Side-chain changes in an antibody Fv against a HIRAN domain protein

The starting design was an antibody Fv modelled against a HIRAN domain-containing protein from the Terrabacteria group. It sat with heavy CDR-H2 over a partly aromatic patch, CDR-H3 alongside, and the light chain against a neighboring turn of the target.

Target sequence: MANTASSICVVEETTVAGTRHVPGVAEMAEGYAKGERFSLVRDAANRFDPWAVEVRDGQDRRIGYVSCECNEFVGRLLDGGKSVEGRLTSREQVGAWCRLVMEVHLND

Starting design: VH: QVQLVQSGAEVKKPGASVKVSCKASGYSFTLYATNWVRQAPGQGLEWMGDILPIFDYIQYDKKFQGRVTMTRDTSISTAYMELSRLRSDDTAVYYCARGGSSSSGDGDLAVWGQGTTVTVSS VL: DIQMTQSPSFLSASVGDRVTITCRASQGINNYLAWYQQKPEKAPKRLIYAADDLSSGVPSRFSGSGSGTEFTLTISSLQPEDFATYYCQQDYWTPYTFGQGTKLEIK

Co-folded model of the target and the binder:
Amino acid sequence: MANTASSICVVEETTVAGTRHVPGVAEMAEGYAKGERFSLVRDAANRFDPWAVEVRDGQDRRIGYVSCECNEFVGRLLDGGKSVEGRLTSREQVGAWCRLVMEVHLND
Amino acid sequence: QVQLVQSGAEVKKPGASVKVSCKASGYSFTLYATNWVRQAPGQGLEWMGDILPIFDYIQYDKKFQGRVTMTRDTSISTAYMELSRLRSDDTAVYYCARGGSSSSGDGDLAVWGQGTTVTVSS
Amino acid sequence: DIQMTQSPSFLSASVGDRVTITCRASQGINNYLAWYQQKPEKAPKRLIYAADDLSSGVPSRFSGSGSGTEFTLTISSLQPEDFATYYCQQDYWTPYTFGQGTKLEIK
Repeated sequence: MANTASSICVVEETTVAGTRHVPGVAEMAEGYAKGERFSLVRDAANRFDPWAVEVRDGQDRRIGYVSCECNEFVGRLLDGGKSVEGRLTSREQVGAWCRLVMEVHLND
Repeated sequence: QVQLVQSGAEVKKPGASVKVSCKASGYSFTLYATNWVRQAPGQGLEWMGDILPIFDYIQYDKKFQGRVTMTRDTSISTAYMELSRLRSDDTAVYYCARGGSSSSGDGDLAVWGQGTTVTVSS
Repeated sequence: DIQMTQSPSFLSASVGDRVTITCRASQGINNYLAWYQQKPEKAPKRLIYAADDLSSGVPSRFSGSGSGTEFTLTISSLQPEDFATYYCQQDYWTPYTFGQGTKLEIK
């Protein structure tokens, strides 16, 4: 895994939204380690949230969305052509909830 | 003020479908799951499923899988529940309720609609 | 599915009484337990969430306790408006099942 020492953490803590509704996410997440890199993919055509940003794992599987509390900020960076990614900081399975907490990083 | 307002009572024949609406106001509709719960006459509460508006995946109780469809229109903050191939034992009051936020582990039902009575009879 | 069992199913009590209703889960649910009050012809109203957190606007005579598999709703001094049916619900694992209900009637 390549290290990008030139990144800036722009969101220190956010929970991946909607994991309770992702089929099989608990099994997928069993393979994630702290520091797991997530792709943040703008979903500009989302009929339900105009600022939707998908969170995808290293196998390009959608595991949730960037939280509505910060997705406009992240979405604007992506719309501006910036390279932005998630980095897993904690993982916990609590009943049906696969709690994935990540940082959001802006790459130079 | 947070509220959920449901569509009016329905009388249906066996084999038909019903679609109940639930209009949300006073909160961010896309942030919270909308749950559907039914109650047959004289019976307890039965969870049917929930929908988180930003997702194309929906959770259904397996007993309704294949007969229930939950949808939404975020432009009017409205959730819908459609139940097909109705039977007499589907006669119940159908409630919508605001569940947990998209970023939390909470699934409890903070606010409820007034209920929609669906009667299935020949 | 997680089965929720309430006891008693029926309770007759007088104004001023202390009332206790118990809810048991078929497996551990941490504190993912809510209590609802339902009056005839009305939607349920959430009283308690997260086992012991009082919902906004609910009188302080209502309290919840418990964790894991056993939970209790207590009404410290029963009022005339408290005669209703009470339901517990787990929100730990789908389907989010309810207890069968406890009907509380005036003696």

Residues are numbered sequentially along each chain, not by an antibody scheme. All structures and outcomes here came from computation, and none was measured in an experiment.

Heavy Leu52, Phe55 and Tyr57 gathered around target His21, with Phe55 also reaching target Tyr65. The CDR-H3 backbone and light Asp91 and Tyr96 hydrogen-bonded to target Arg20. Light Tyr32, Tyr92 and Trp93 covered the target from Val94 to Ala96.

Trial 1 combined heavy G105D with light D91K and was predicted to bind more weakly than the start. Both original residues had hydrogen-bonded through their backbones to target Arg20, while the variant could not be placed reliably. A lysine near that arginine may have been repelled, or the loop may have needed glycine's flexibility.

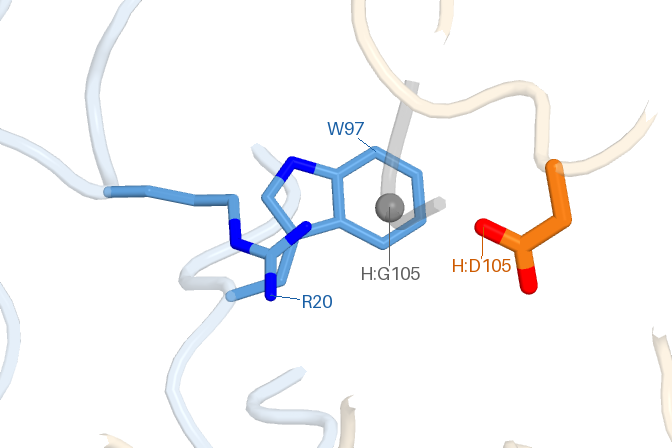
Heavy G105D overlaid on the earlier pose, with the old residue gray, the new one orange, and target Arg20 and Trp97 blue. Each close-up shows one of several predicted models, with close polar atoms joined by dashes; the text goes by what most predictions agree on, which may be fewer bonds.

In trial 2, heavy L31Y and Y57F were predicted to improve binding. Heavy Leu31 had only grazed target Cys68, whereas tyrosine packed against target Asp49 and Cys68 and hydrogen-bonded to Asp49 and Asn71. A ring tipped with a hydroxyl plausibly suited this polar site. Heavy Phe57 kept the old packing on target His21 and Pro23. Elsewhere, heavy Thr30 gained contact with target Phe48, and heavy Asp56 lost its salt bridge to target Arg62. Both mutations were carried forward.

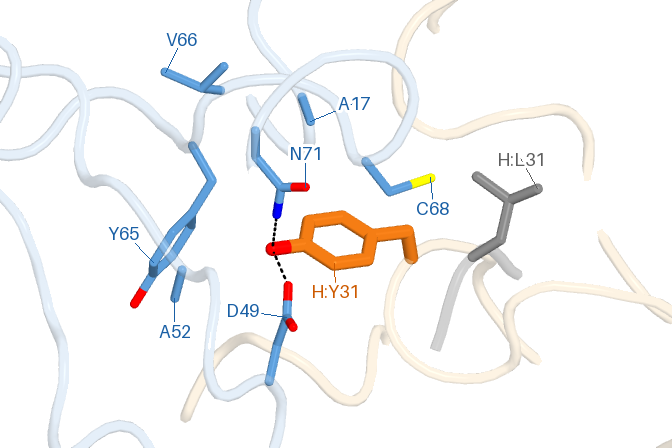
Heavy L31Y among target Asp49, Tyr65, Cys68 and Asn71.

Trial 3, heavy T30Y with heavy S102Y, was a predicted loss against the best design so far. The threonine had packed on target Phe48 and hydrogen-bonded to its backbone, and the serine had touched target Ala17 while bonding backbone to backbone with Gly18. No dependable pose emerged, so crowding by either new ring was only a possible explanation.

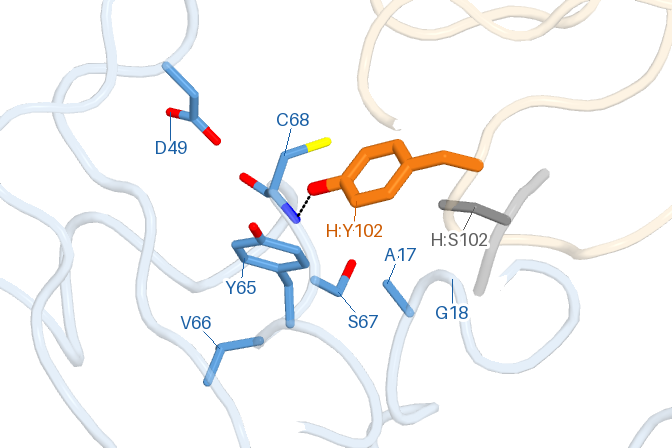
Heavy S102Y with target Ala17, Gly18, Tyr65 and Ser67.

Heavy L52S, alone in trial 4, was disfavored by the calculation. Leucine had packed against target Gly18 and His21, but serine reached only His21. Heavy Asp50 and Gln59 also lost their contacts with that histidine, suggesting that leucine's nonpolar bulk helped to seat it among its neighbors.

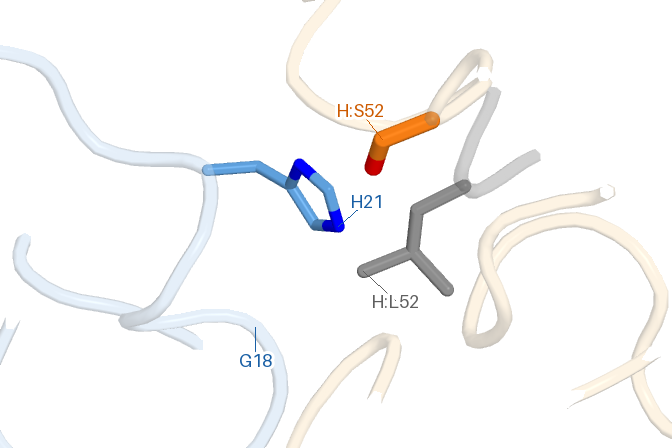
Heavy L52S beside target Gly18 and His21.

Trial 5 paired heavy F55S with light N30R, and predicted binding was far weaker. The phenylalanine had lain against target Gly18, His21, Val22, Arg62, Gly64 and Tyr65, while the asparagine had scarcely met target Glu92. The variant's position was uncertain. Losing the ring's broad packing seemed the likelier cause, though the pair did not isolate it.

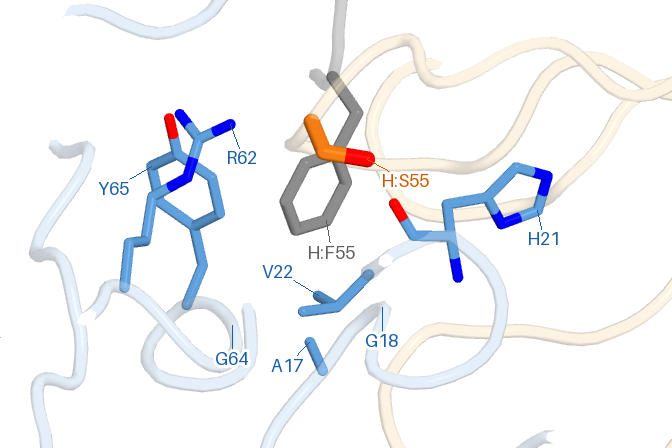
Heavy F55S overlaid on the earlier pose, with target Gly18, His21, Val22 and Tyr65.

With heavy F55R and light Y32F, trial 6 gave a large predicted loss. Light Tyr32 had packed on target Val94 and hydrogen-bonded to Glu92, a bond that a phenylalanine side chain cannot make. Heavy position 55 again lost its ring. Without a trustworthy pose, the two effects could not be disentangled.

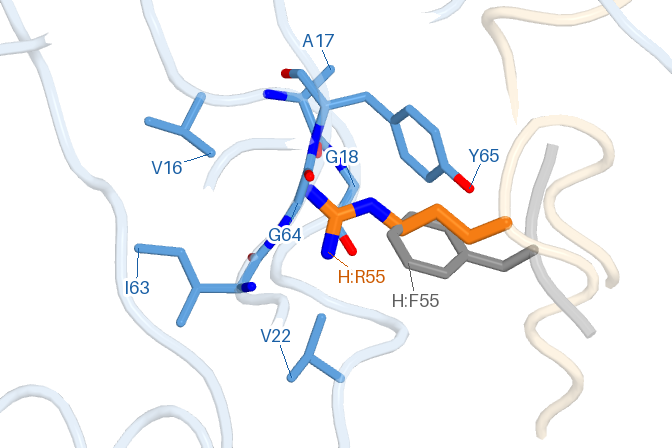
Heavy F55R superimposed on the earlier pose, near target Val16, Gly18, Val22 and Tyr65.

Trial 7 made heavy F55R by itself and was predicted to impair binding severely. Again no reliable arrangement was found, so this mutation sufficed to unsettle the modelled interface. Arginine is large, but its flexible, charged side chain was probably a poor substitute for a flat hydrophobic ring, especially beside target Arg62.

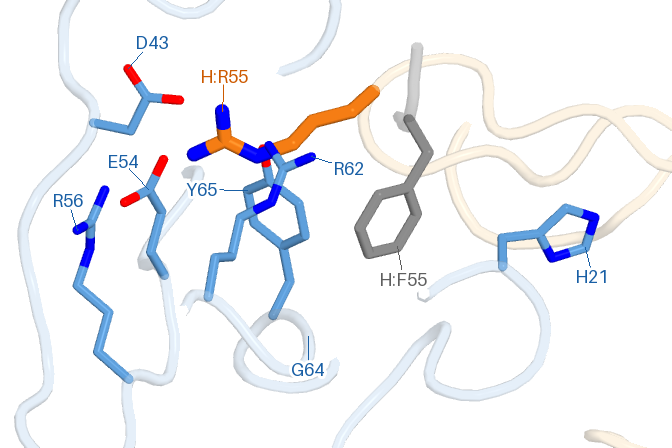
Heavy F55R laid onto the earlier pose, with target His21, Glu54, Arg62 and Tyr65.

Heavy L52Q and S102Y, in trial 8, were strongly disfavored. The leucine had covered target Gly18 and His21, and the serine had lain against Ala17 and Gly18. The new contacts could not be assigned with confidence. A polar amide replacing nonpolar packing and a bulky ring close to the target backbone could each have contributed.

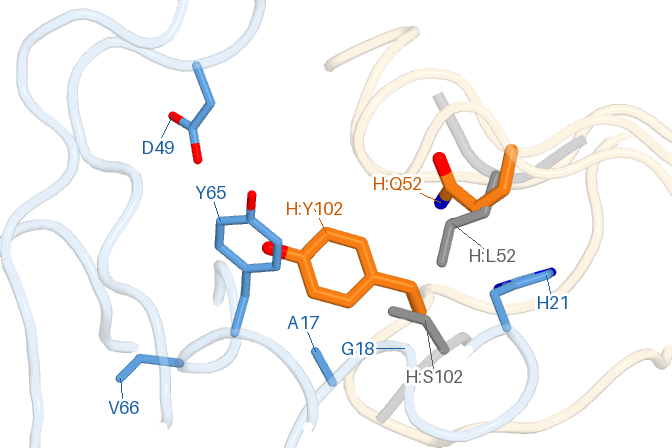
Heavy S102Y and L52Q with target Ala17, Gly18, His21 and Tyr65.

Trial 9 introduced heavy Q59H and G107E and was predicted to bind more tightly. Glutamine had simply packed on target His21. Histidine kept that contact and added hydrogen bonds to His21 and the backbone of target Arg20. Glutamate packed against Arg20, which glycine had hardly reached, and its negative charge may have helped, although no salt bridge was seen for it. Neither mutation was tested alone, and both entered the best design so far.

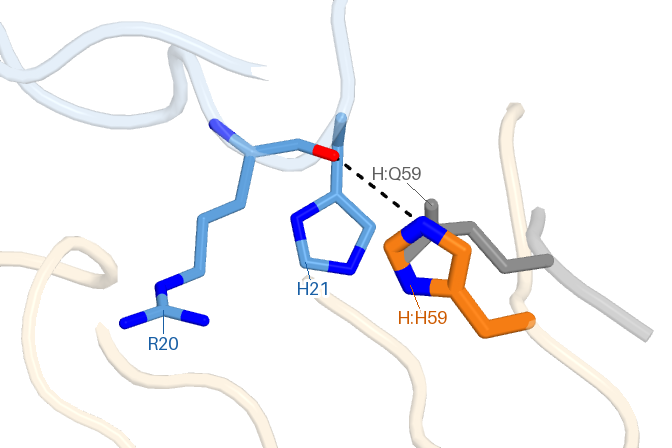
Heavy Q59H beside target Arg20 and His21.

In trial 10, heavy P53W and S102Q made predicted binding much weaker. Tryptophan, like proline before it, only brushed target Phe48. Heavy Ser102 by then had no steady contact, and glutamine brought packing on target Ala17 and a backbone hydrogen bond with Gly18. However, heavy His59 lost its hydrogen bond to target His21, and light Asp91 its salt bridge to target Arg20. Added bulk, or the loss of proline's rigidity, may have disturbed these central contacts.

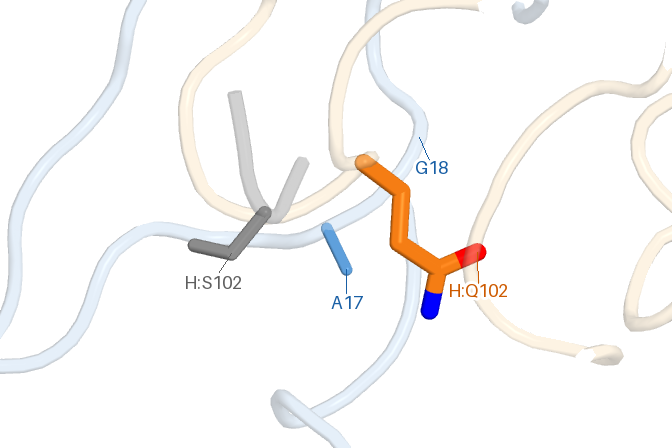
Heavy S102Q with target Ala17 and Gly18, the earlier binder overlaid on the new pose.

Light W93D, in trial 11, was a predicted gain. Tryptophan had rested on target Gly95 and Ala96. Aspartate still touched Gly95 and hydrogen-bonded to the Ala96 backbone, while light Tyr32 and Tyr92 gained contacts with target Trp97. A short polar side chain perhaps let the light chain settle closer to this turn. The mutation was kept.

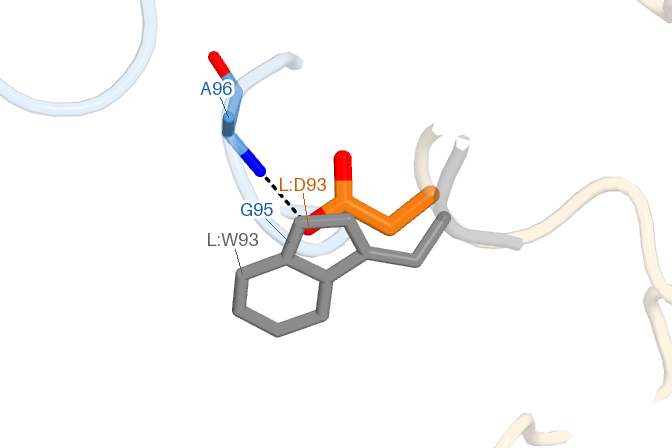
Light W93D beside target Gly95 and Ala96.

Trial 12, heavy F57Y, left predicted binding about the same. Both rings packed on target His21 and Pro23, so the hydroxyl seemed to add little. This reversal also suggested that heavy L31Y had supplied the gain in trial 2. Phenylalanine stayed.

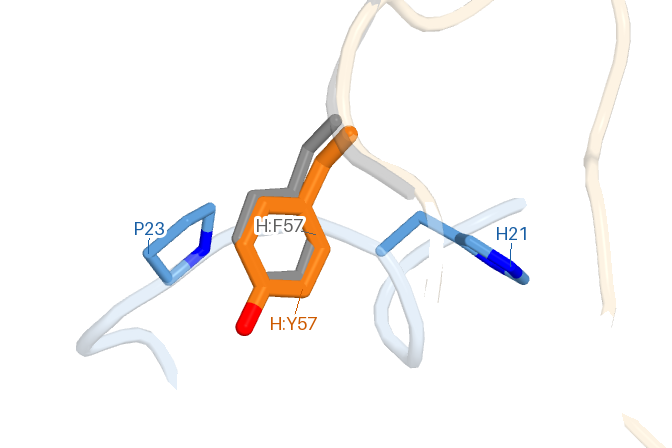
Heavy F57Y with target His21 and Pro23.

Heavy Y31N, in trial 13, was predicted to bind far more weakly. Tyrosine had engaged target Asp49, Cys68 and Asn71, but asparagine held no lasting contact. The binder shifted, heavy Thr30 lost its hydrogen bond to target Phe48, heavy Arg72 its packing there, and heavy His59 its hydrogen bond to target His21. Since leucine had also made little contact here, the site appeared to need tyrosine's reach.

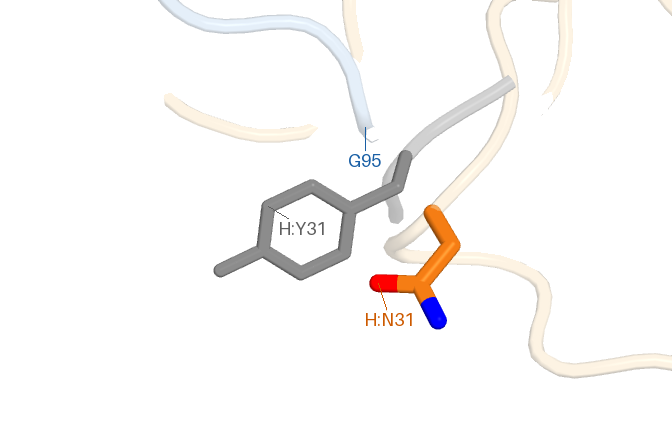
Heavy Y31N with target Gly95, the earlier binder overlaid on the new pose.

Trial 14 joined heavy I54V to light Y92E, and the calculation strongly disfavored it. Valine retained isoleucine's packing on target Tyr65 and added a backbone hydrogen bond to target Asn46. Glutamate kept none of tyrosine's contacts with target Val94, Gly95 and Trp97. The pose moved, and heavy Asp50 and Phe55 lost contacts with target His21. The missing ring was the more evident suspect, but neither mutation was isolated.

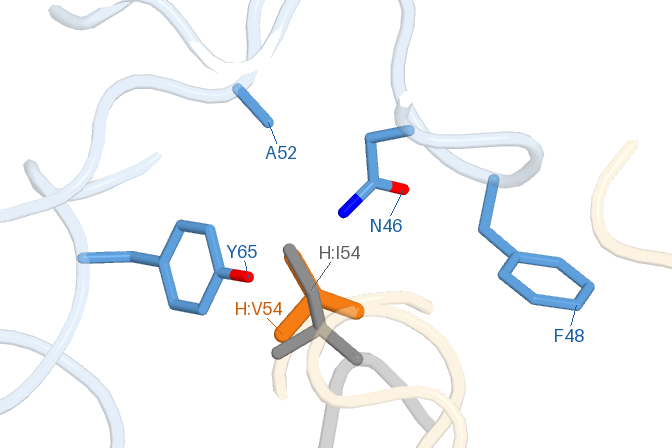
Heavy I54V among target Asn46, Phe48, Ala52 and Tyr65.

With heavy F57L in trial 15, predicted binding was essentially unchanged. Leucine packed on target His21 and Pro23 as phenylalanine had, suggesting that nonpolar bulk was enough without an aromatic ring. The mutation was not carried forward.

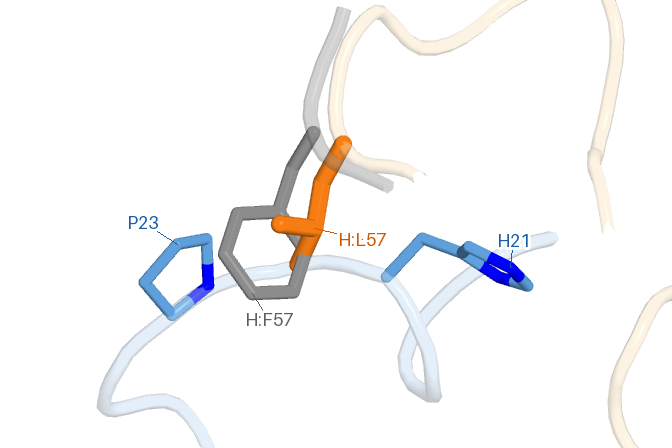
Heavy F57L beside target His21 and Pro23.

The best design overall came from trial 11 and carried heavy L31Y, Y57F, Q59H and G107E with light W93D. Its interface was modelled with confidence, and its predicted binding was far stronger than that of the start.

Final design: VH: QVQLVQSGAEVKKPGASVKVSCKASGYSFTYYATNWVRQAPGQGLEWMGDILPIFDFIHYDKKFQGRVTMTRDTSISTAYMELSRLRSDDTAVYYCARGGSSSSGDEDLAVWGQGTTVTVSS VL: DIQMTQSPSFLSASVGDRVTITCRASQGINNYLAWYQQKPEKAPKRLIYAADDLSSGVPSRFSGSGSGTEFTLTISSLQPEDFATYYCQQDYDTPYTFGQGTKLEIK

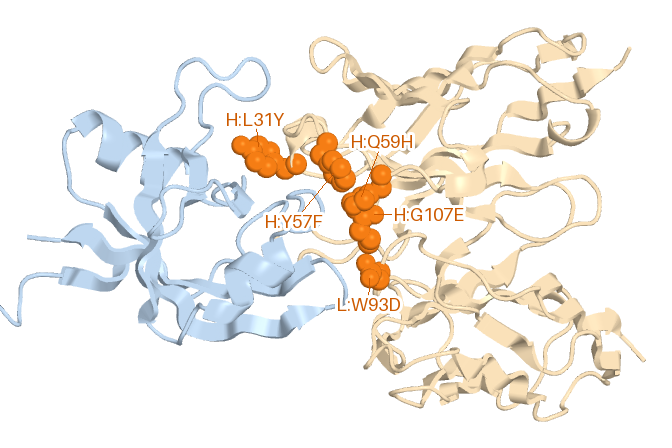
The final complex, with the target pale blue, the binder pale orange, and side chains that differ from the start as orange spheres.

Against this target, the predictions most clearly favored a tyrosine at heavy 31 to reach target Asp49 and Asn71, a hydrophobic leucine at heavy 52 beside target His21, and a phenylalanine at heavy 55 spanning target His21 and Tyr65. Heavy 57 accepted tyrosine, phenylalanine or leucine. Heavy His59 and Glu107 were favored as a pair around target Arg20 and His21, and a short hydrogen-bond acceptor, aspartate, suited light 93 at the target's Ala96 backbone.

The predictions argued against shortening heavy 31 or placing polar or charged side chains at heavy 52 and 55. More tentatively, because the evidence came from paired mutations, they favored keeping light Asp91 acidic and light Tyr92 aromatic, and avoiding larger side chains at heavy 30, 53, 102 and 105.